The target is a DUF2004 domain-containing protein from Acinetobacter, and the sequence used here may cover just one domain. The site is a sheet of β-strands, with aromatic and aliphatic side chains on its face and charged loops around it. All structures and binding outcomes below are computed predictions, and none comes from an assay.

Target sequence: MKGTVKEYVDFHIEELGDDFLEKIGISNSIDKAQQFLTKLYLTRVGLYPDGKYDTSYFAVFDYTTNRDLTDQLIVVKTDDHGNLDHLSWES

Starting minibinder, 65 residues: MSEITFDARTGRLAGAADPRLERLLRAFARELNRLLLFGSDDDDELYAGVRERFREIRRYIRARR

Computed backbone of the complex, before any changes:
């Protein structure tokens, strides 16, 4: 698990606590971070054939565990060739 | 061109329905999940899989224009 994704996971485990984890189906076991990763799902895709943000980004993918419980997103962006240019934590 | 928005909870596009694009987007979403779960920025095989699913989407969108 790498930087931005690790920070996102740690935030939700530490700041939102066991009540949040229970609501998304994570048991109180020794592998909470790994369980958390399996709950991430794609909630939105934006496609921009003509580009966006003064960049060559073609697609933006928003991931969450539950849009109703958190407004924090993992965002994946690809360029016009399908390369993953950027992965960020946003809201 | 306009922004195309897909809601992954419903598996549907915002606006006009396009079942082929929805299927392609779901396949792409599954490949991205594998990348997130394994968490390696230098894993060429995972990135190649994501690029292949992305190219299918891009090809379809450009063809339907």
């Amino acid at each position: 698990m790498k930087g931005t994704v690790k920070e996102y996971v740690d935030f939700h485990i530490e700041e939102l606590g066991d009540d949040f984890l229970e609501k998304i189906g994570i048991s109180n076991s020794i592998d909470k971070a790994q369980q958390f990763l399996t709950k991430l799902y794609l909630t939105r895709v934006g496609l921009y054939p003509d580009g966006k943000y003064d960049t060559s980004y073609f697609a933006v993918f928003d991931y969450t565990t539950n849009r109703d419980l958190t407004d924090q997103l993992i965002v994946v962006k690809t360029d016009d060739h399908g390369n993953l240019d950027h992965l960020s934590w946003e809201s | 061109m306009s922004e195309i928005t897909f809601d992954a909870r419903t598996g549907r596009l915002a606006g006009a329905a396009d079942p082929r694009l929805e299927r392609l987007l779901r396949a792409f979403a599954r490949e991205l999940n594998r990348l997130l779960l394994f968490g390696s920025d230098d894993d060429d095989e995972l990135y190649a899989g994501v690029r292949e699913r992305f190219r299918e989407i891009r090809r379809y969108i450009r063809a339907r224009r």

The binder's short strand pairs with the target's sheet, with backbone hydrogen bonds running from binder Ile4, Phe6 and Ala8 to target Leu47, Val45 and Thr43. Two binder helices cover the sheet's face. Each variant is built on, and compared with, the best design so far, called the template.

## Variant 1: A8P/G39D

Binder Ala8 rests against target Leu42 and Thr43, while Gly39, in another loop, grazes target Lys2. Predicted binding is essentially unchanged, so the starting design remains the template.

Pro8 keeps both neighbors but loses the backbone hydrogen bond to Thr43, as expected for a residue with no amide hydrogen. Asp39 gains a hydrogen bond to the backbone of target Met1, which may offset the loss.

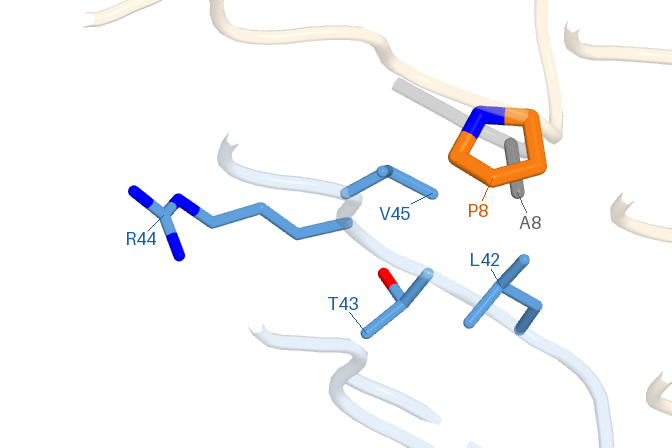
A8P beside target Leu42, Thr43, Arg44 and Val45, with the old side chain gray, the new one orange and target residues blue. In every panel, a dashed line is a polar contact in that particular model; the text follows the consensus of the predictions, so the two can differ.

## Variant 2: L37M/S40D

Binder Leu37, on the first helix, touches the target's own Leu37 and Thr38; binder Ser40 has no lasting partner. This variant performs about as well as the template in silico and is not kept. Its placement on the target is uncertain, so contacts cannot explain the result.

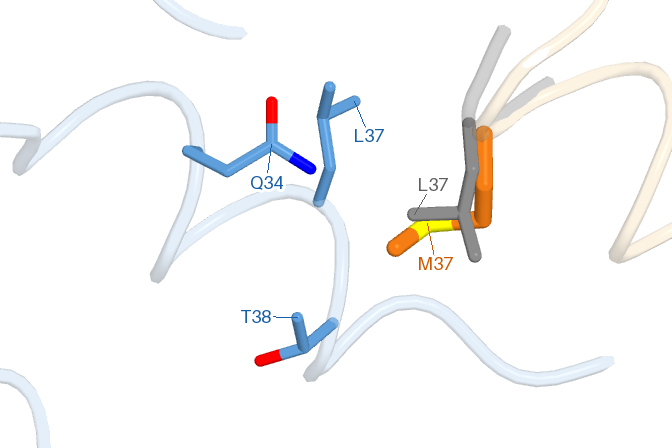
L37M near target Gln34, Leu37 and Thr38.

## Variant 3: R9K/R58A

Binder Arg9 lies against target Tyr41. Arg58, on the second helix, touches target Phe58 and hydrogen-bonds to the backbone of target Asp80. Predicted binding holds level, and the template stays.

Lys9 only brushes target Thr43 and Arg67. Ala58 retains the Phe58 contact without the hydrogen bond, while binder Phe54 picks up target Ala59 and Phe61, perhaps compensating.

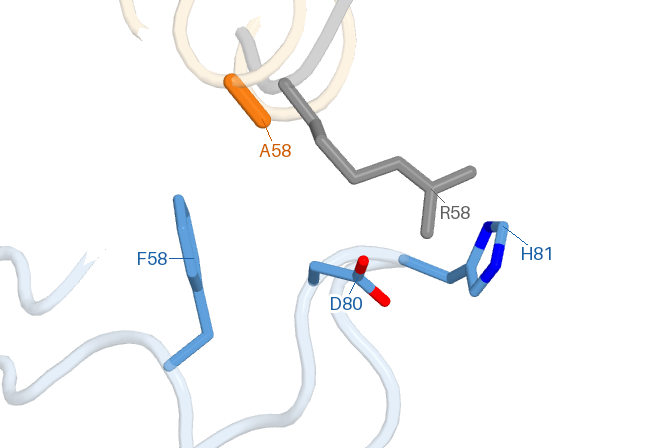
R58A near target Phe58, Asp80 and His81.

## Variant 4: R9E/N33S

The binder's loop residue Arg9, next to target Tyr41, now reverses its charge, and Asn33, which skims target Tyr63 from the first helix, becomes smaller. The pair is predicted to boost binding, and both substitutions enter the template.

Glu9 forms a salt bridge with target Arg67 and hydrogen bonds with Tyr41 and Thr43, whereas Ser33 has no steady contact. A carboxylate plausibly suits this cluster of hydroxyls and positive charge better than arginine or lysine does, although R9E is not tested alone.

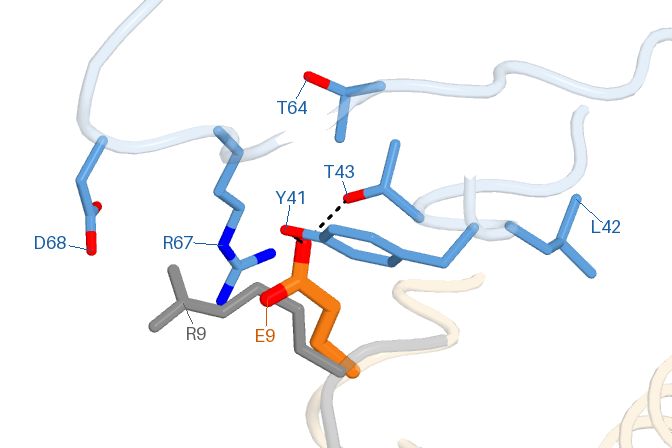
R9E among target Tyr41, Thr43 and Arg67.

## Variant 5: F6L/L25Y

Phe6, on the binder's strand, meets target Val45 through both backbone and side chain. Leu25, on the first helix, lightly touches target Val45 and Leu47. The result is a far poorer predicted binder and is discarded.

No reliable bound arrangement emerges. Removing one ring while adding a bulky, more polar one may disturb packing near Val45, but there are no contacts to confirm this.

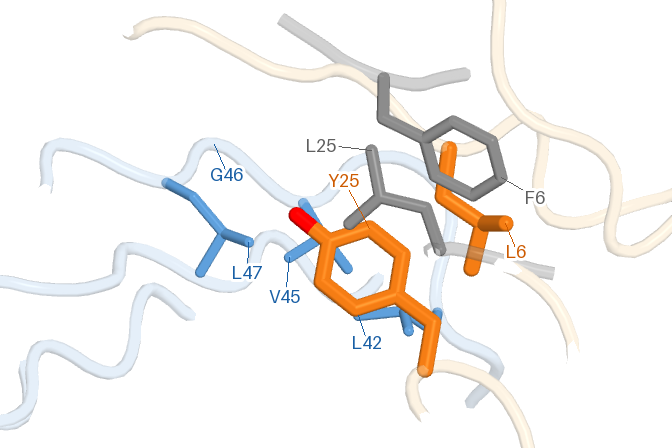
F6L and L25Y near target Leu42, Val45, Gly46 and Leu47.

## Variant 6: L36F/F54A

Leu36, on the binder's first helix, contacts target Tyr63. Phe54, on the second, lies against target Ala59 and the loop from Asp80 to Gly82. This variant outperforms the template by a wide margin in silico, and both substitutions are carried forward.

Phe36 keeps Tyr63 and also reaches target Ile74, Val76 and Leu87, while Ala54 makes only glancing contact. Binder Leu25, Phe28 and Leu32 gain contacts with target Leu47, Ala59 and Leu84, respectively. The new ring probably buries more of the hydrophobic sheet, and less bulk at position 54 may let the helices settle, but the two effects cannot be separated.

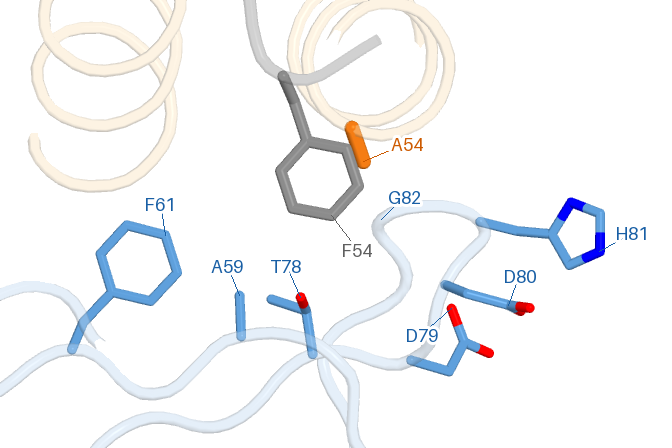
F54A near target Ala59, Phe61, Asp80, His81 and Gly82.

## Variant 7: F6L/A16S

Binder Phe6 sits on target Val45, while the loop residue Ala16 has no regular contact with the target. These substitutions are predicted to diminish binding and are dropped.

Leu6 preserves the backbone pairing and the Val45 contact, and Ser16 finds no partner. Nearby, however, binder Asp7 loses a salt bridge to target Arg67, and Glu9 loses its hydrogen bond to Thr43 and its packing against Tyr41. The phenyl ring may help position this stretch of the binder.

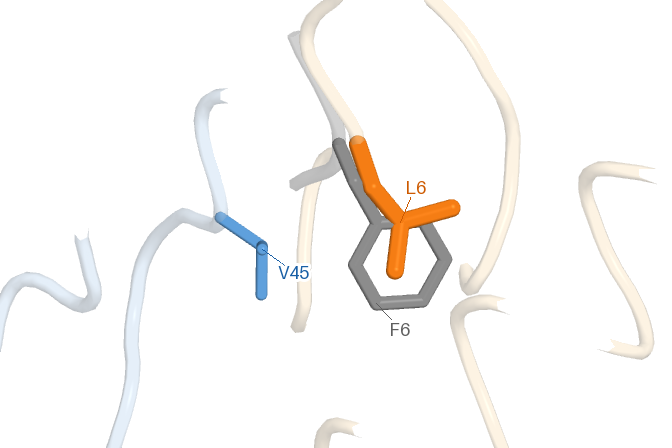
F6L beside target Val45.

## Variant 8: E3A/D44P

Binder Glu3 forms a salt bridge with target Arg44 and leans on Tyr48; binder Asp44, in the second helix, has no stable target contact. The variant badly underperforms in silico, leaving the template unchanged.

Ala3 still touches Tyr48 but cannot pair with Arg44. Pro44 stays off the target, yet binder Phe28 and Leu32 lose some packing. The missing charge pair, a helix distorted by proline, or both could be responsible.

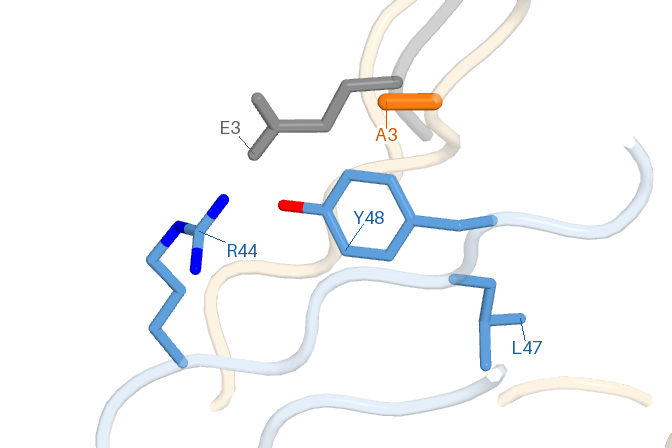
E3A near target Arg44, Leu47 and Tyr48.

## Variant 9: E3A/F6L

Binder Glu3, the partner of target Arg44, now changes together with Phe6, the partner of Val45. The combination is predicted to diminish binding sharply and is set aside.

Ala3 touches target Tyr48 and Tyr53, with a backbone hydrogen bond to the latter, and Leu6 holds Val45. The salt bridge is gone, and binder Phe28 and Leu32 lose the same contacts as in variant 8. Since this happens without proline, Glu3 may help align the whole binder.

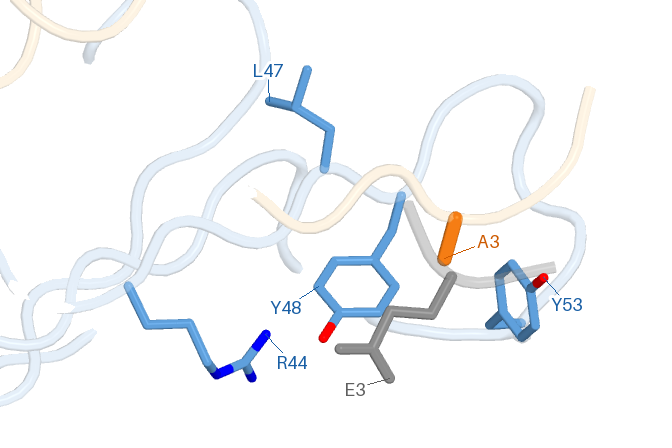
E3A with target Arg44, Leu47, Tyr48 and Tyr53.

## Variant 10: L25V/R58E

Binder Leu25 contacts target Leu47. Binder Arg58 rests on target Phe58 and engages Asp80 through a salt bridge and a hydrogen bond to its backbone. Replacing both gives a much poorer predicted binder, which is not adopted.

Val25 touches target Val45 instead. Glu58 keeps Phe58 but puts a negative charge beside Asp80. Alanine is tolerated here in variant 3, on an earlier template, so repulsion seems a likelier cause than the loss of arginine alone; the shorter Val25 may also contribute.

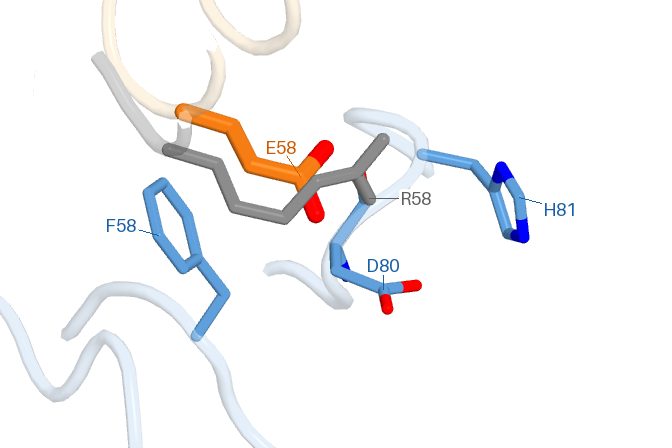
R58E near target Phe58, Asp80 and His81.

## Variant 11: L32A/I57V

Both substitutions trim hydrophobic side chains on the binder's helices: Leu32 spans target Phe61, Tyr63 and Leu84, and Ile57 touches target Phe58. In silico the variant underperforms, and the template stands.

Val57 still meets Phe58, but Ala32 reaches only Phe61. Binder Phe36 gives up Tyr63 and gains target Thr78 and Leu84. Alanine probably leaves a gap that this rearrangement does not fully repair.

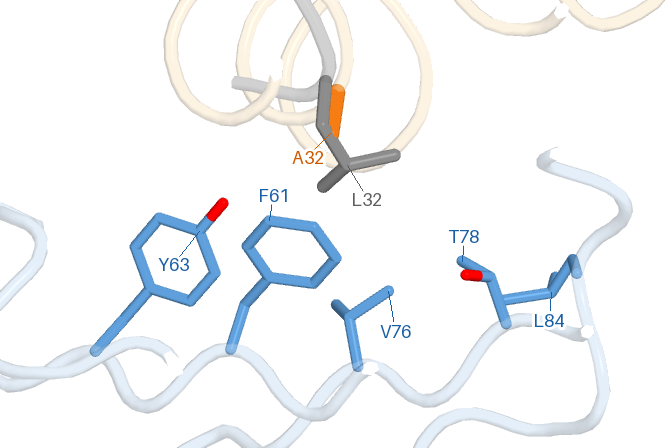
L32A among target Phe61, Tyr63, Val76, Thr78 and Leu84.

## Variant 12: F6Y/L37F

Binder Phe6, against target Val45, gains a hydroxyl, and binder Leu37, now against target Leu40 and Tyr63, becomes aromatic. Together they are predicted to diminish binding greatly, and neither is retained.

The complex is too uncertain for its contacts to be read. A buried hydroxyl without a partner, or crowding at position 37, are only possibilities.

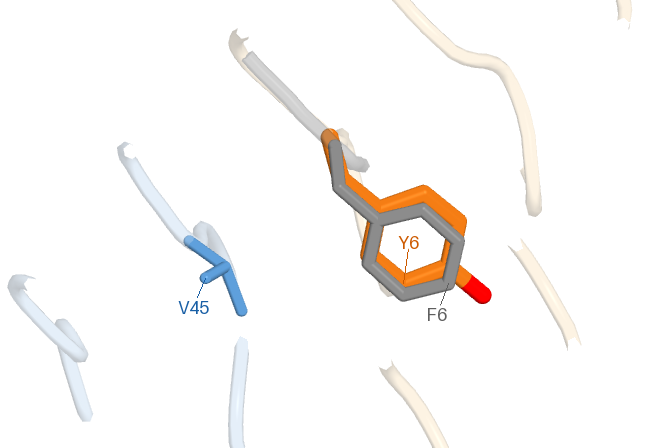
F6Y beside target Val45.

## Variant 13: S33F/V50H

In this template, binder Ser33 touches and hydrogen-bonds to target Tyr63, while Val50, on the second helix, just reaches target Gly82. The variant is a poorer predicted binder and goes no further.

His50 gains a hydrogen bond to the Gly82 backbone. Phe33 contacts Tyr63 without one, while binder Leu32 and Phe36 both lose that tyrosine. The added ring may displace its neighbors, though His50 could share the blame.

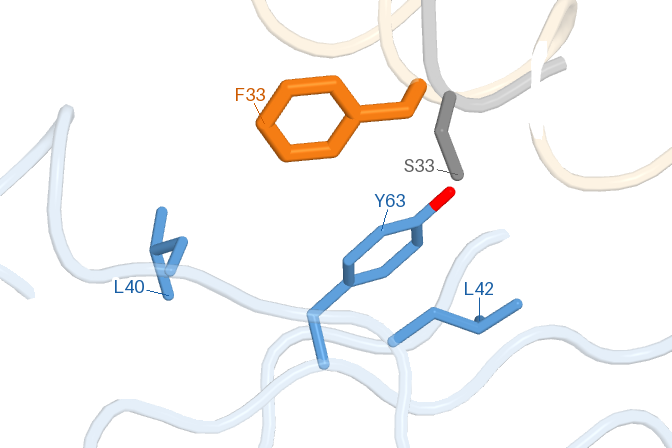
S33F near target Leu40, Leu42 and Tyr63.

## Variant 14: M1K/A29S

Binder Met1 brushes target Asp50 and Lys52, and Ala29, on the first helix, faintly contacts target Leu42, Val45 and Phe61. This pair underperforms heavily in silico, so the template is kept.

Lys1 settles against Asp50 and Ser29 against Leu42, but binder Leu32 loses target Leu84, and Ser33 and Leu37 no longer pack against Tyr63. A hydroxyl facing a hydrophobic patch may push the helix away, although an effect of Lys1 cannot be excluded.

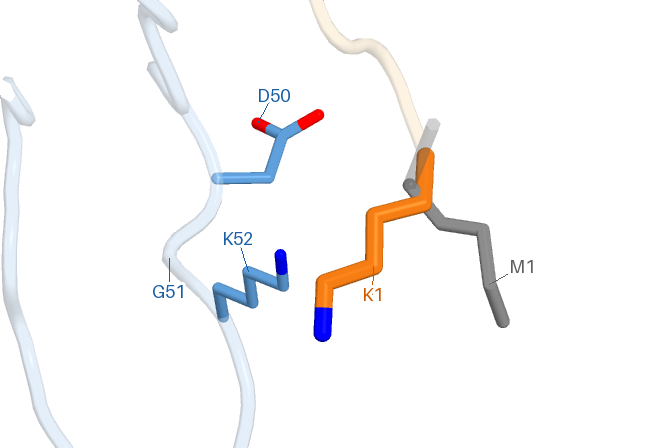
M1K near target Asp50, Gly51 and Lys52.

## Variant 15: A29G/R65Q

Binder Ala29 loses its methyl group near target Leu42, Val45 and Phe61, and the terminal Arg65, salt-bridged to target Asp50, takes a neutral side chain. The result is a better predicted binder and becomes the template.

Gly29 lightly touches Leu42, Phe61 and Tyr63, Gln65 has no lasting contact, and binder Glu9 regains its hydrogen bond to target Tyr41. Glycine usually destabilizes helices, but here it may allow a closer fit. The contacts do not clearly explain the gain or assign it to either substitution.

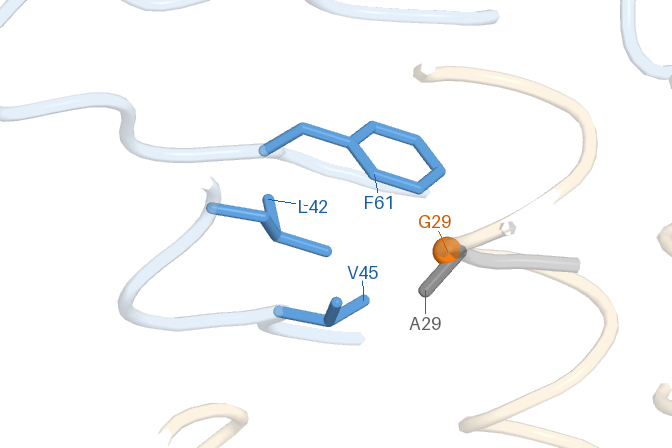
A29G facing target Leu42, Val45 and Phe61.

## Variant 16: F6L/G29A

Binder Phe6, on target Val45, becomes leucine, and Gly29, close to target Leu42, Phe61 and Tyr63, returns to alanine. The substitutions are predicted to diminish binding markedly and are not carried forward.

Leu6 keeps Val45, and Ala29 makes only light contact. Binder Asp7 loses its salt bridge to Arg67, and Glu9 its hydrogen bonds to Tyr41 and Thr43. The resemblance to variant 7 suggests that Phe6 supports these polar contacts, and the restored methyl may add to the cost.

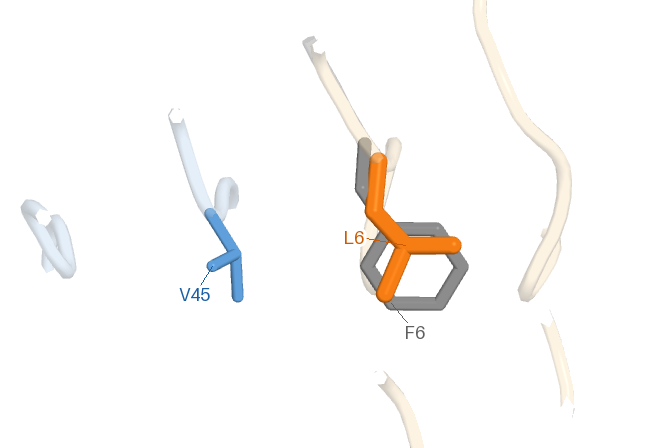
F6L next to target Val45.

## The resulting design

The best design is variant 15, which carries R9E/A29G/N33S/L36F/F54A/R65Q. It is a far better predicted binder than the starting design, and its interface is modelled with confidence.

Final sequence: MSEITFDAETGRLAGAADPRLERLLRAFGRELSRLFLFGSDDDDELYAGVRERAREIRRYIRARQ

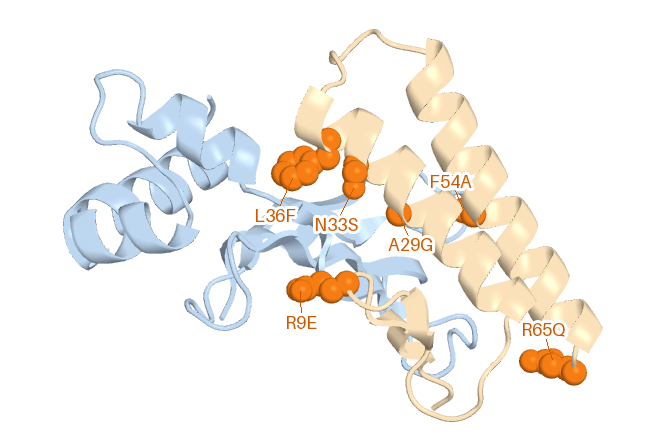
The whole final complex, with the target pale blue, the binder pale orange and side chains that differ from the start as orange spheres.

## What this target wants from a binder

The predictions favor backbone pairing from binder positions 4, 6 and 8 to the target's sheet, flanked by acidic side chains: Glu3 for target Arg44, and Asp7 and Glu9 for target Arg67. Phenylalanine appears preferred at position 6, since every variant with leucine or tyrosine there underperforms in silico, though always with a second substitution.

Across the sheet's face, they favor large hydrophobic residues at binder positions 28, 32 and 36, with Phe36 reaching target Ile74, Val76 and Leu87, and leucines at 25 and 37 alongside. Small residues at 29, 33 and 54 seem to leave room for that packing. Binder Arg58 suits target Asp80, although it may be dispensable.

The changes to avoid, all inferred from paired substitutions, are removing the acid at binder position 3, replacing Phe6, shrinking Leu32, adding a hydroxyl at 29 or a ring at 33, and placing a negative charge beside target Asp80.